Mutations in a minibinder against a Variovorax DNA transformation protein

The starting design was a 66-residue minibinder whose first and third helices lay against the strands and loops of its target, a DNA transformation protein from Variovorax.

Target sequence: MSASSDFAEFVKEQLASIHGLQGKRLFSGVGLSAHGVQFAMIIDNVLYFVVNDATRPAYEAMGSQCFSYTTKLRHVEVKRYYAVPGEVIEDHQRLAMLARESLEIAALPRKSAKPKPRKTAKAAR

Starting design: NNPREEKRKMDESIEIASAYLDGKKTREQKIREILTALGVPESKLGDSMWMINLIIDIAAAEKAQQ

Predicted structure:
Amino acid sequence: MSASSDFAEFVKEQLASIHGLQGKRLFSGVGLSAHGVQFAMIIDNVLYFVVNDATRPAYEAMGSQCFSYTTKLRHVEVKRYYAVPGEVIEDHQRLAMLARESLEIAALPRKSAKPKPRKTAKAAR
Amino acid sequence: NNPREEKRKMDESIEIASAYLDGKKTREQKIREILTALGVPESKLGDSMWMINLIIDIAAAEKAQQ
């Protein structure tokens, strides 16, 4: 709790170039948004950004792991959210690039309206 | 700050979100039930939506990973 307050403030300082940044605390976590777009969160002193299939490999190449949670049923990996390494957080320019990337992904519709995969390619017709 | 209570609220909220994934209740009913399980007043819904979305994401991932 106390360490997460200092960390959250540091992260906000490092993201000063992101216009309209707001933080909303619930429990011991913080949700970060810009202009109403939720693009990041801080849980247990770890900053997570939103990724997709195109951006995830770069996070994995840095050694980052996705957010995980142990439910009553099992350990769950949530691959939409990946940890940002501390050395990236200390690099204003690199952090801002990843934050803007996260914002672009987060601004897309979350619901997939895509049809389930089919054996034919008739979805466009 | 009570970590055990927070864990209990999170786990209950994830179970509620799982029922939403089964199509038994509307999204609005799920959000309201999750708010109640989190102990969050409706007036704070906007401030809490990031957590509600995370809970829904956890429930969806749980279903997909069995």

On the third helix, Trp50 rested among target Leu26, Gly29, Val30, Gly31, Gln38 and Met41, while Leu54 and Ile58 met target Phe67. The first helix lay along target Phe27, Tyr69, Thr71 and Lys72. All structures and outcomes described here were computed rather than measured. Mutations always refer to the binder, and each round was compared with the working design, the best found up to that point.

Round 1. N53D/E62R altered the third helix. Asn53 had grazed target Arg110, while Glu62 had packed against target Thr71, Leu73, Arg74 and Val76, hydrogen bonding to Thr71 and, through backbone, to Arg74. In the prediction, the mutant looked like an improvement, and both mutations were carried forward. Arg62 kept those contacts despite the like charge of Arg74, but binder Glu15 lost its salt bridge to target Lys72. Asp53 may have complemented Arg110 electrostatically, though it still only grazed it.

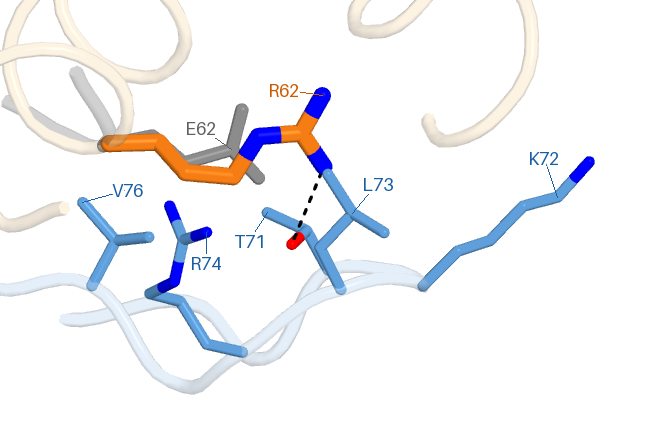
E62R beside target Thr71, Lys72, Leu73, Arg74 and Val76, with the old side chain gray, the new one orange and target residues blue. Dashes in these pictures mark polar contacts in a single prediction; the discussion ignores those that don't recur across predictions.

Round 2. K30M/S48A replaced Lys30, which had no steady target contact, and Ser48, which brushed target Leu26. The variant was predicted to bind better and became the working design. Neither position gained contacts, but binder Tyr20 now packed against target Pro115, and binder Leu21 and Gly46 formed backbone hydrogen bonds to target Lys116 and Lys24, respectively. Binder Asp47 stopped packing against Lys24. Alanine's helix preference may have helped, although the mutations were never separated.

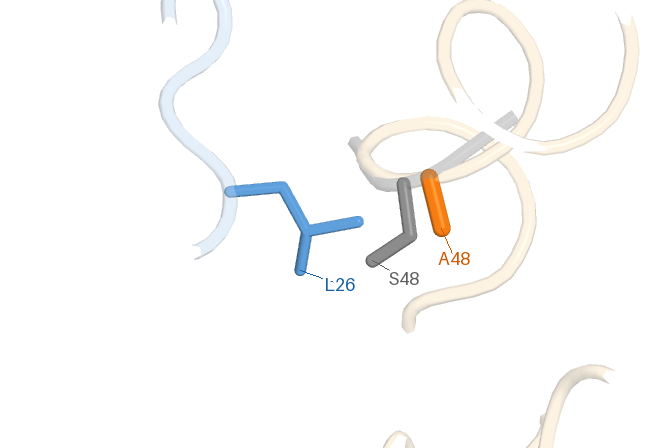
S48A beside target Leu26.

Round 3. K25N/Q65S changed loop residue Lys25, which skimmed target Arg118, and Gln65, which packed against target Val76 and hydrogen bonded to the Glu77 backbone. As a result, predicted affinity was neither gained nor lost, and the working design stood. Asn25 had no steady contact and Ser65 only brushed target Arg74 and Val76, suggesting that the glutamine's contacts were dispensable.

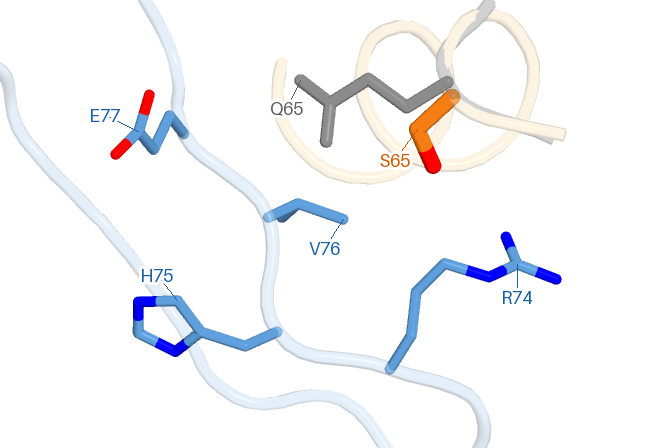
Q65S beside target Arg74, His75, Val76 and Glu77.

Round 4. K24R/A61D replaced binder Lys24, lightly touching target Arg118, and Ala61, lightly touching target Val76, Glu77 and Val78. Relative to the working design, the pair seemed to leave modelled complex formation unaffected and was dropped. Arg24 made no steady contact, Asp61 remained peripheral, and binder Ile58 gained packing against Val76. Both mutated sites probably contributed little.

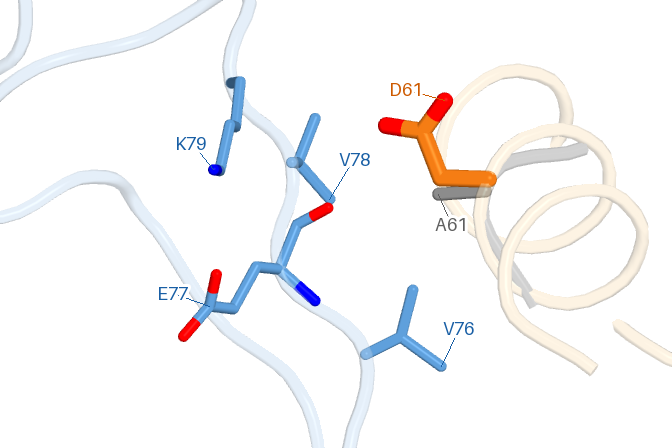
A61D beside target Val76, Glu77, Val78 and Lys79.

Round 5. E6Y/Q29Y put tyrosines in place of Glu6, which lay against target Phe27, and Gln29, which had no steady partner. The mutant looked like a wash in the prediction and was not kept. Tyr6 also packed against Phe27, but binder Lys9 no longer did, so one contact may have offset another. Tyr29 found no partner.

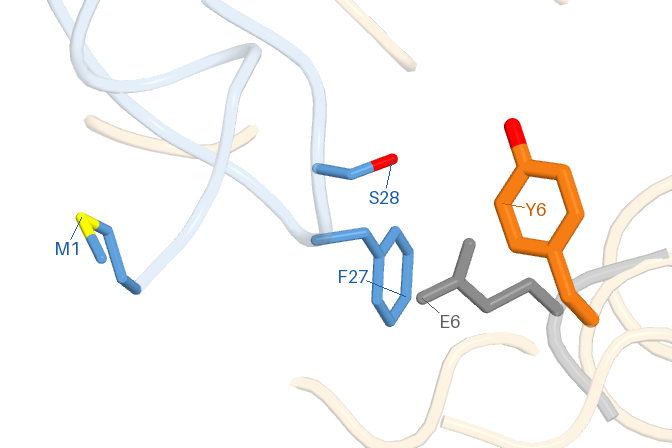
E6Y beside target Phe27 and Ser28.

Round 6. E6L/R62Q changed Glu6, against target Phe27, and Arg62, against target Thr71, Leu73, Arg74 and Val76. The variant was expected to bind about equally and was set aside. Leu6 packed against Phe27 while binder Lys9 lost it. Gln62 kept the hydrogen bonds and all packing except with Arg74, and the salt bridge from binder Glu15 to target Lys72 returned. Position 62 apparently did not need a positive charge.

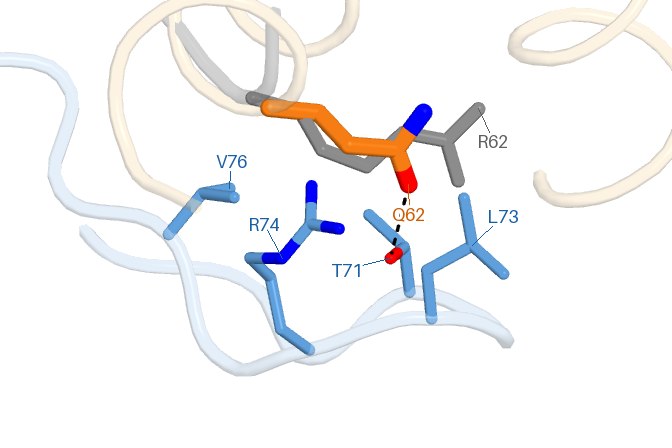
R62Q beside target Thr71, Leu73, Arg74 and Val76.

Round 7. D22E/L54V lengthened Asp22, which grazed target Lys116, and shortened Leu54, which packed against target Met41, Phe67 and Tyr81. Computed affinity neither rose nor fell appreciably, so neither mutation was retained. Glu22 had no steady contact. Val54 lost Tyr81 but held Met41 and Phe67, suggesting that a smaller hydrophobic residue sufficed.

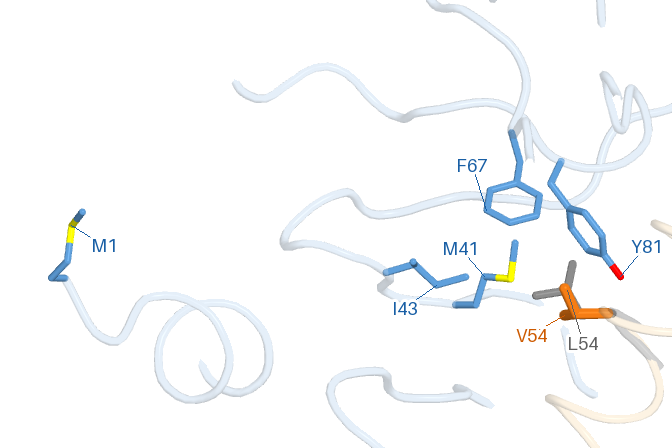
L54V beside target Met41, Ile43, Phe67 and Tyr81.

Round 8. E6L/D11E replaced Glu6, on target Phe27, and Asp11, which hydrogen bonded to target Tyr69. Modelled complex formation seemed unaffected, and the working design remained. Leu6 kept the Phe27 contact, whereas Glu11 merely brushed target Lys72. Binder Lys7 and Lys9 lost their packing, while Ala48 settled against target Leu26. The Asp11 hydrogen bond appeared expendable.

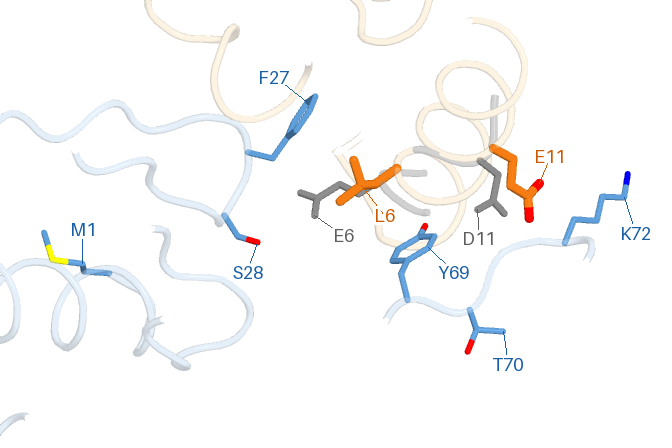
D11E and E6L with target Phe27, Ser28, Tyr69, Thr70 and Lys72.

Round 9. D11Y/Q29S changed Asp11, the hydrogen-bond partner of target Tyr69, and the noncontacting Gln29. The prediction showed little difference, and the mutant was discarded. Tyr11 packed against target Thr71 and Lys72, perhaps compensating for binder Lys7 losing target Tyr69 and Thr70, and binder Gly46 losing target Lys24. Ser29 made no steady contact.

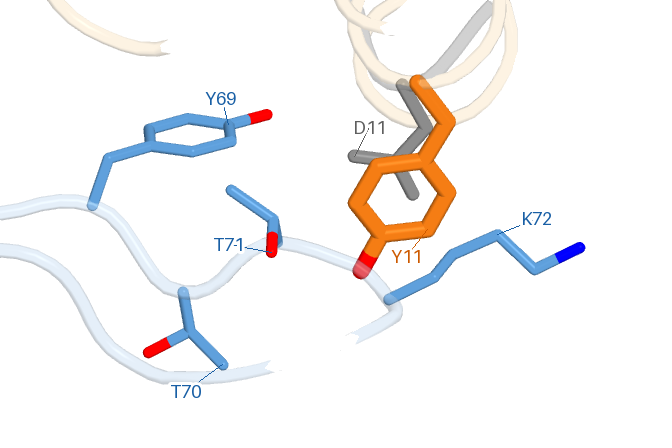
D11Y beside target Tyr69, Thr70, Thr71 and Lys72.

Round 10. I14Y/Y20L replaced Ile14, packed against target Tyr69 and Thr71, and Tyr20, packed against target Pro115. The variant was predicted to bind far worse and was rejected. No reliable pose emerged. A bulky ring may not have suited the site of Ile14, or leucine may have matched the proline less well than an aromatic ring.

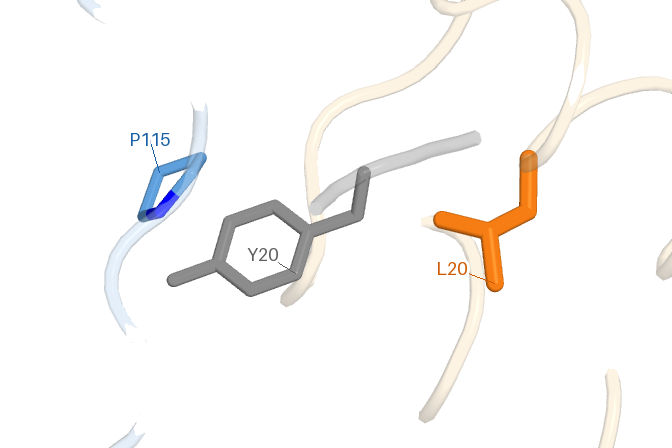
Y20L beside target Pro115, with the variant superimposed on the earlier pose.

Round 11. K25E/Q65R changed Lys25, at the edge of target Arg118, and Gln65, in contact with target Val76 and Glu77. Predicted affinity stayed about level, and the pair was not adopted. Glu25 made no steady contact and Arg65 only skimmed target Arg74, while binder Arg62 was no longer close to that like charge. Neither new charge seemed to find a useful partner.

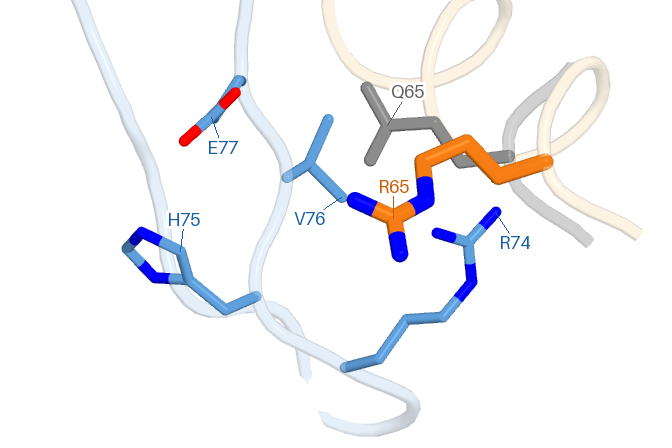
Q65R beside target Arg74, His75, Val76 and Glu77.

Round 12. K7E/K9I replaced Lys7, which packed against target Tyr69 and hydrogen bonded to the Thr70 backbone, and Lys9, which lay on target Phe27. The pair seemed neutral for modelled complex formation and was dropped. Ile9 kept Phe27, but Glu7 disengaged, and binder Asp11 and Gly46 lost their hydrogen bonds. A salt bridge between binder Asp47 and target Lys24 may have compensated.

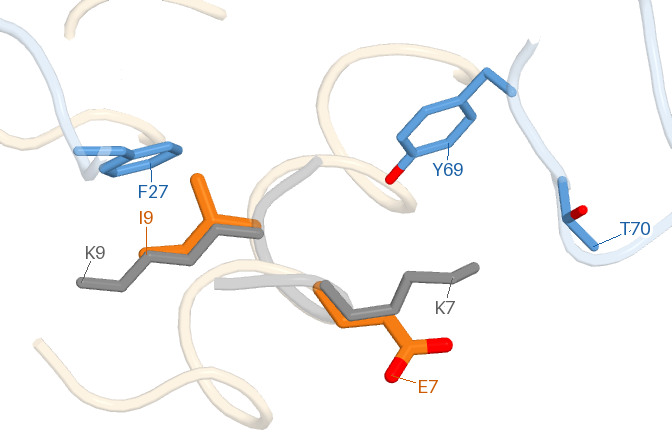
K7E and K9I with target Phe27, Tyr69 and Thr70.

Round 13. W50Y/R62S changed Trp50, which filled the site around target Leu26 and Met41 and hydrogen bonded to the target's Lys24 backbone, and Arg62, which lay along target Thr71, Leu73, Arg74 and Val76. The mutant looked like a large step backward in the prediction and was rejected. Its placement was uncertain. Tyrosine probably could not reproduce the indole's fit, although serine may also have been too short for the packing at 62.

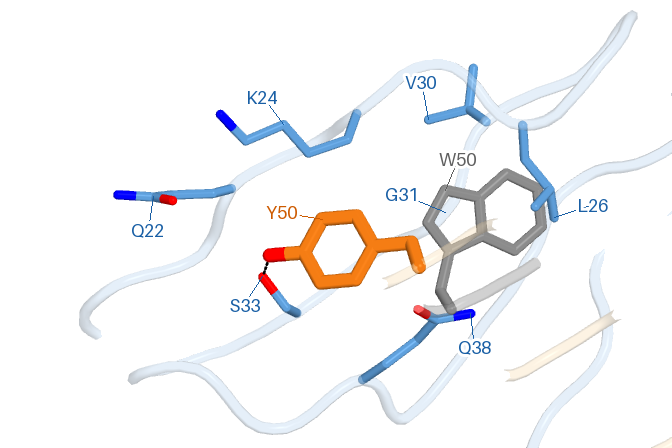
W50Y beside target Lys24, Leu26, Val30, Gly31 and Gln38.

Round 14. G23Y/Q65W introduced aromatics at loop residue Gly23, whose backbone hydrogen bonded to target Arg118, and at Gln65, beside target Val76 and Glu77. The variant was expected to bind far worse and was discarded. No dependable pose was found. Since position 65 had tolerated serine and arginine, the loop may have needed glycine's flexibility, though tryptophan's bulk could also have been responsible.

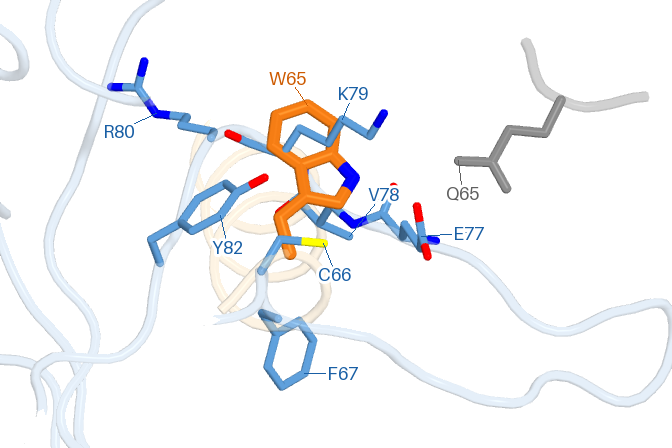
Q65W near target Phe67, Glu77, Val78 and Lys79, with the variant superimposed on the earlier pose.

Round 15. E6R/I56V changed Glu6, on target Phe27, and Ile56, which lacked a steady partner. Computed affinity was essentially unchanged, as was the working design. Arg6 hydrogen bonded to target Ser28 instead, and Val56 remained unengaged. Binder Lys9 and Gly46 lost contacts, while Ala48, Trp50 and Ala61 gained packing. Position 6 seemed indifferent to charge.

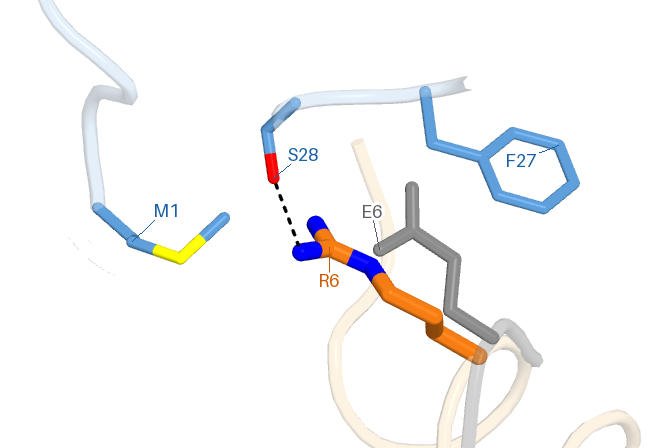
E6R beside target Phe27 and Ser28.

Round 16. D22S/I58P replaced Asp22, which grazed target Lys116, and Ile58, which packed against target Phe67 and Tyr69. The pair seemed strongly to disfavor modelled complex formation and was rejected. The binder could not be placed with confidence. Proline lacks a backbone amide hydrogen and plausibly distorted the third helix, though it was not tested alone.

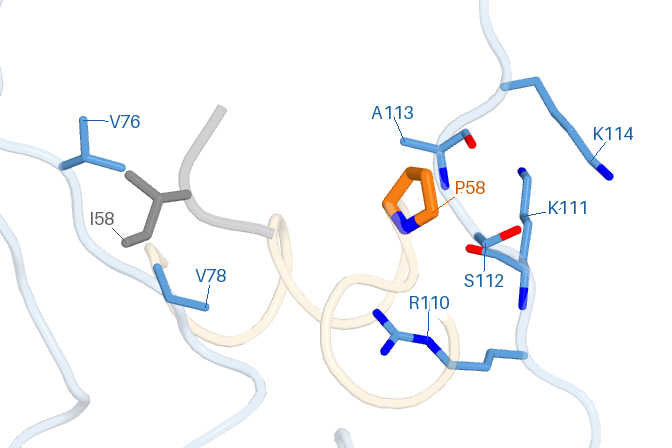
I58P near target Val76, Val78 and Arg110, with the variant superimposed on the earlier pose.

Round 17. I14V/T26Y changed Ile14, against target Tyr69 and Thr71, and loop residue Thr26, which brushed target Arg118 and Lys122. The mutant looked far poorer in the prediction and was not kept. It gave no trustworthy pose. Together with round 10, this hinted that position 14 required isoleucine's particular shape, although the accompanying mutations could explain both results.

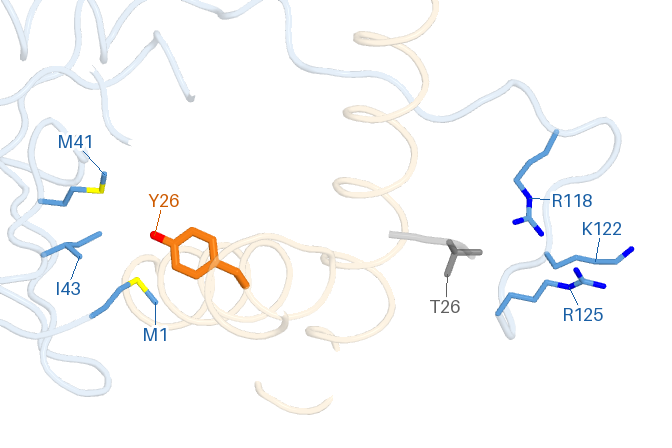
T26Y near target Arg118, Lys122 and Arg125, with the variant superimposed on the earlier pose.

Round 18. D47M/D57G replaced Asp47, lightly touching target Lys24, and Asp57, which hydrogen bonded to target Tyr81 and formed a salt bridge with target Arg110. The variant was predicted to bind far worse and was rejected. In its altered pose, Met47 had no steady contact and Gly57 only grazed target Ile43 and Phe67. Removing acidic residues beside basic ones, or loosening the helix with glycine, may have been responsible.

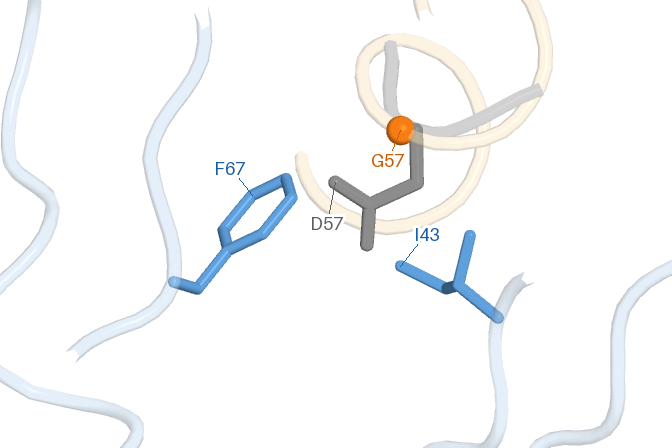
D57G beside target Ile43 and Phe67, with the old binder superimposed on the new pose.

The best design overall came from round 2 and carried K30M/S48A/N53D/E62R. It was predicted to bind far better than the starting design, with a confidently modelled interface.

Final design: NNPREEKRKMDESIEIASAYLDGKKTREQMIREILTALGVPESKLGDAMWMIDLIIDIAAARKAQQ

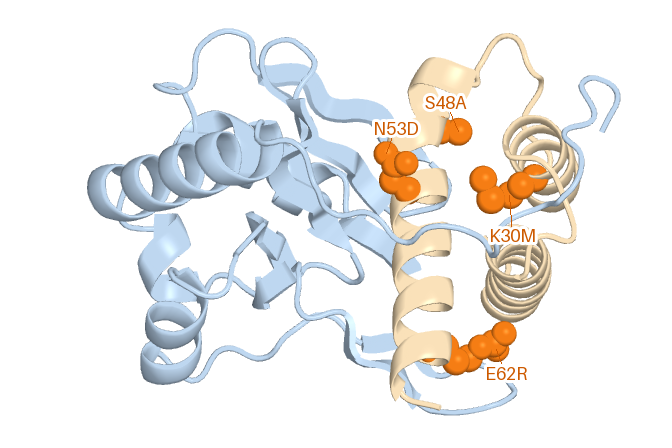
The final complex, with the target pale blue, the binder pale orange and side chains differing from the start as orange spheres.

Because mutations came in pairs, the preferences of single positions remained inferences. The predictions favored an intact third helix bearing tryptophan at 50 against target Leu26 and Met41, hydrophobic residues at 54 (leucine or valine) and 58 against target Phe67, aspartate at 57 for target Tyr81 and Arg110, and a long polar residue, arginine or glutamine, at 62 beside target Thr71. They also favored retaining binder Ile14 against target Tyr69, Tyr20 against target Pro115, and Gly23 in the loop, along with Met30, Ala48 and Asp53. Binder positions 6, 11, 25 and 29 accepted varied chemistry without predicted gain. The changes to avoid were proline or glycine at the third helix's contact positions, smaller residues at 50 and 62 together, replacement of Ile14, and bulky aromatics at 23, 26 or 65.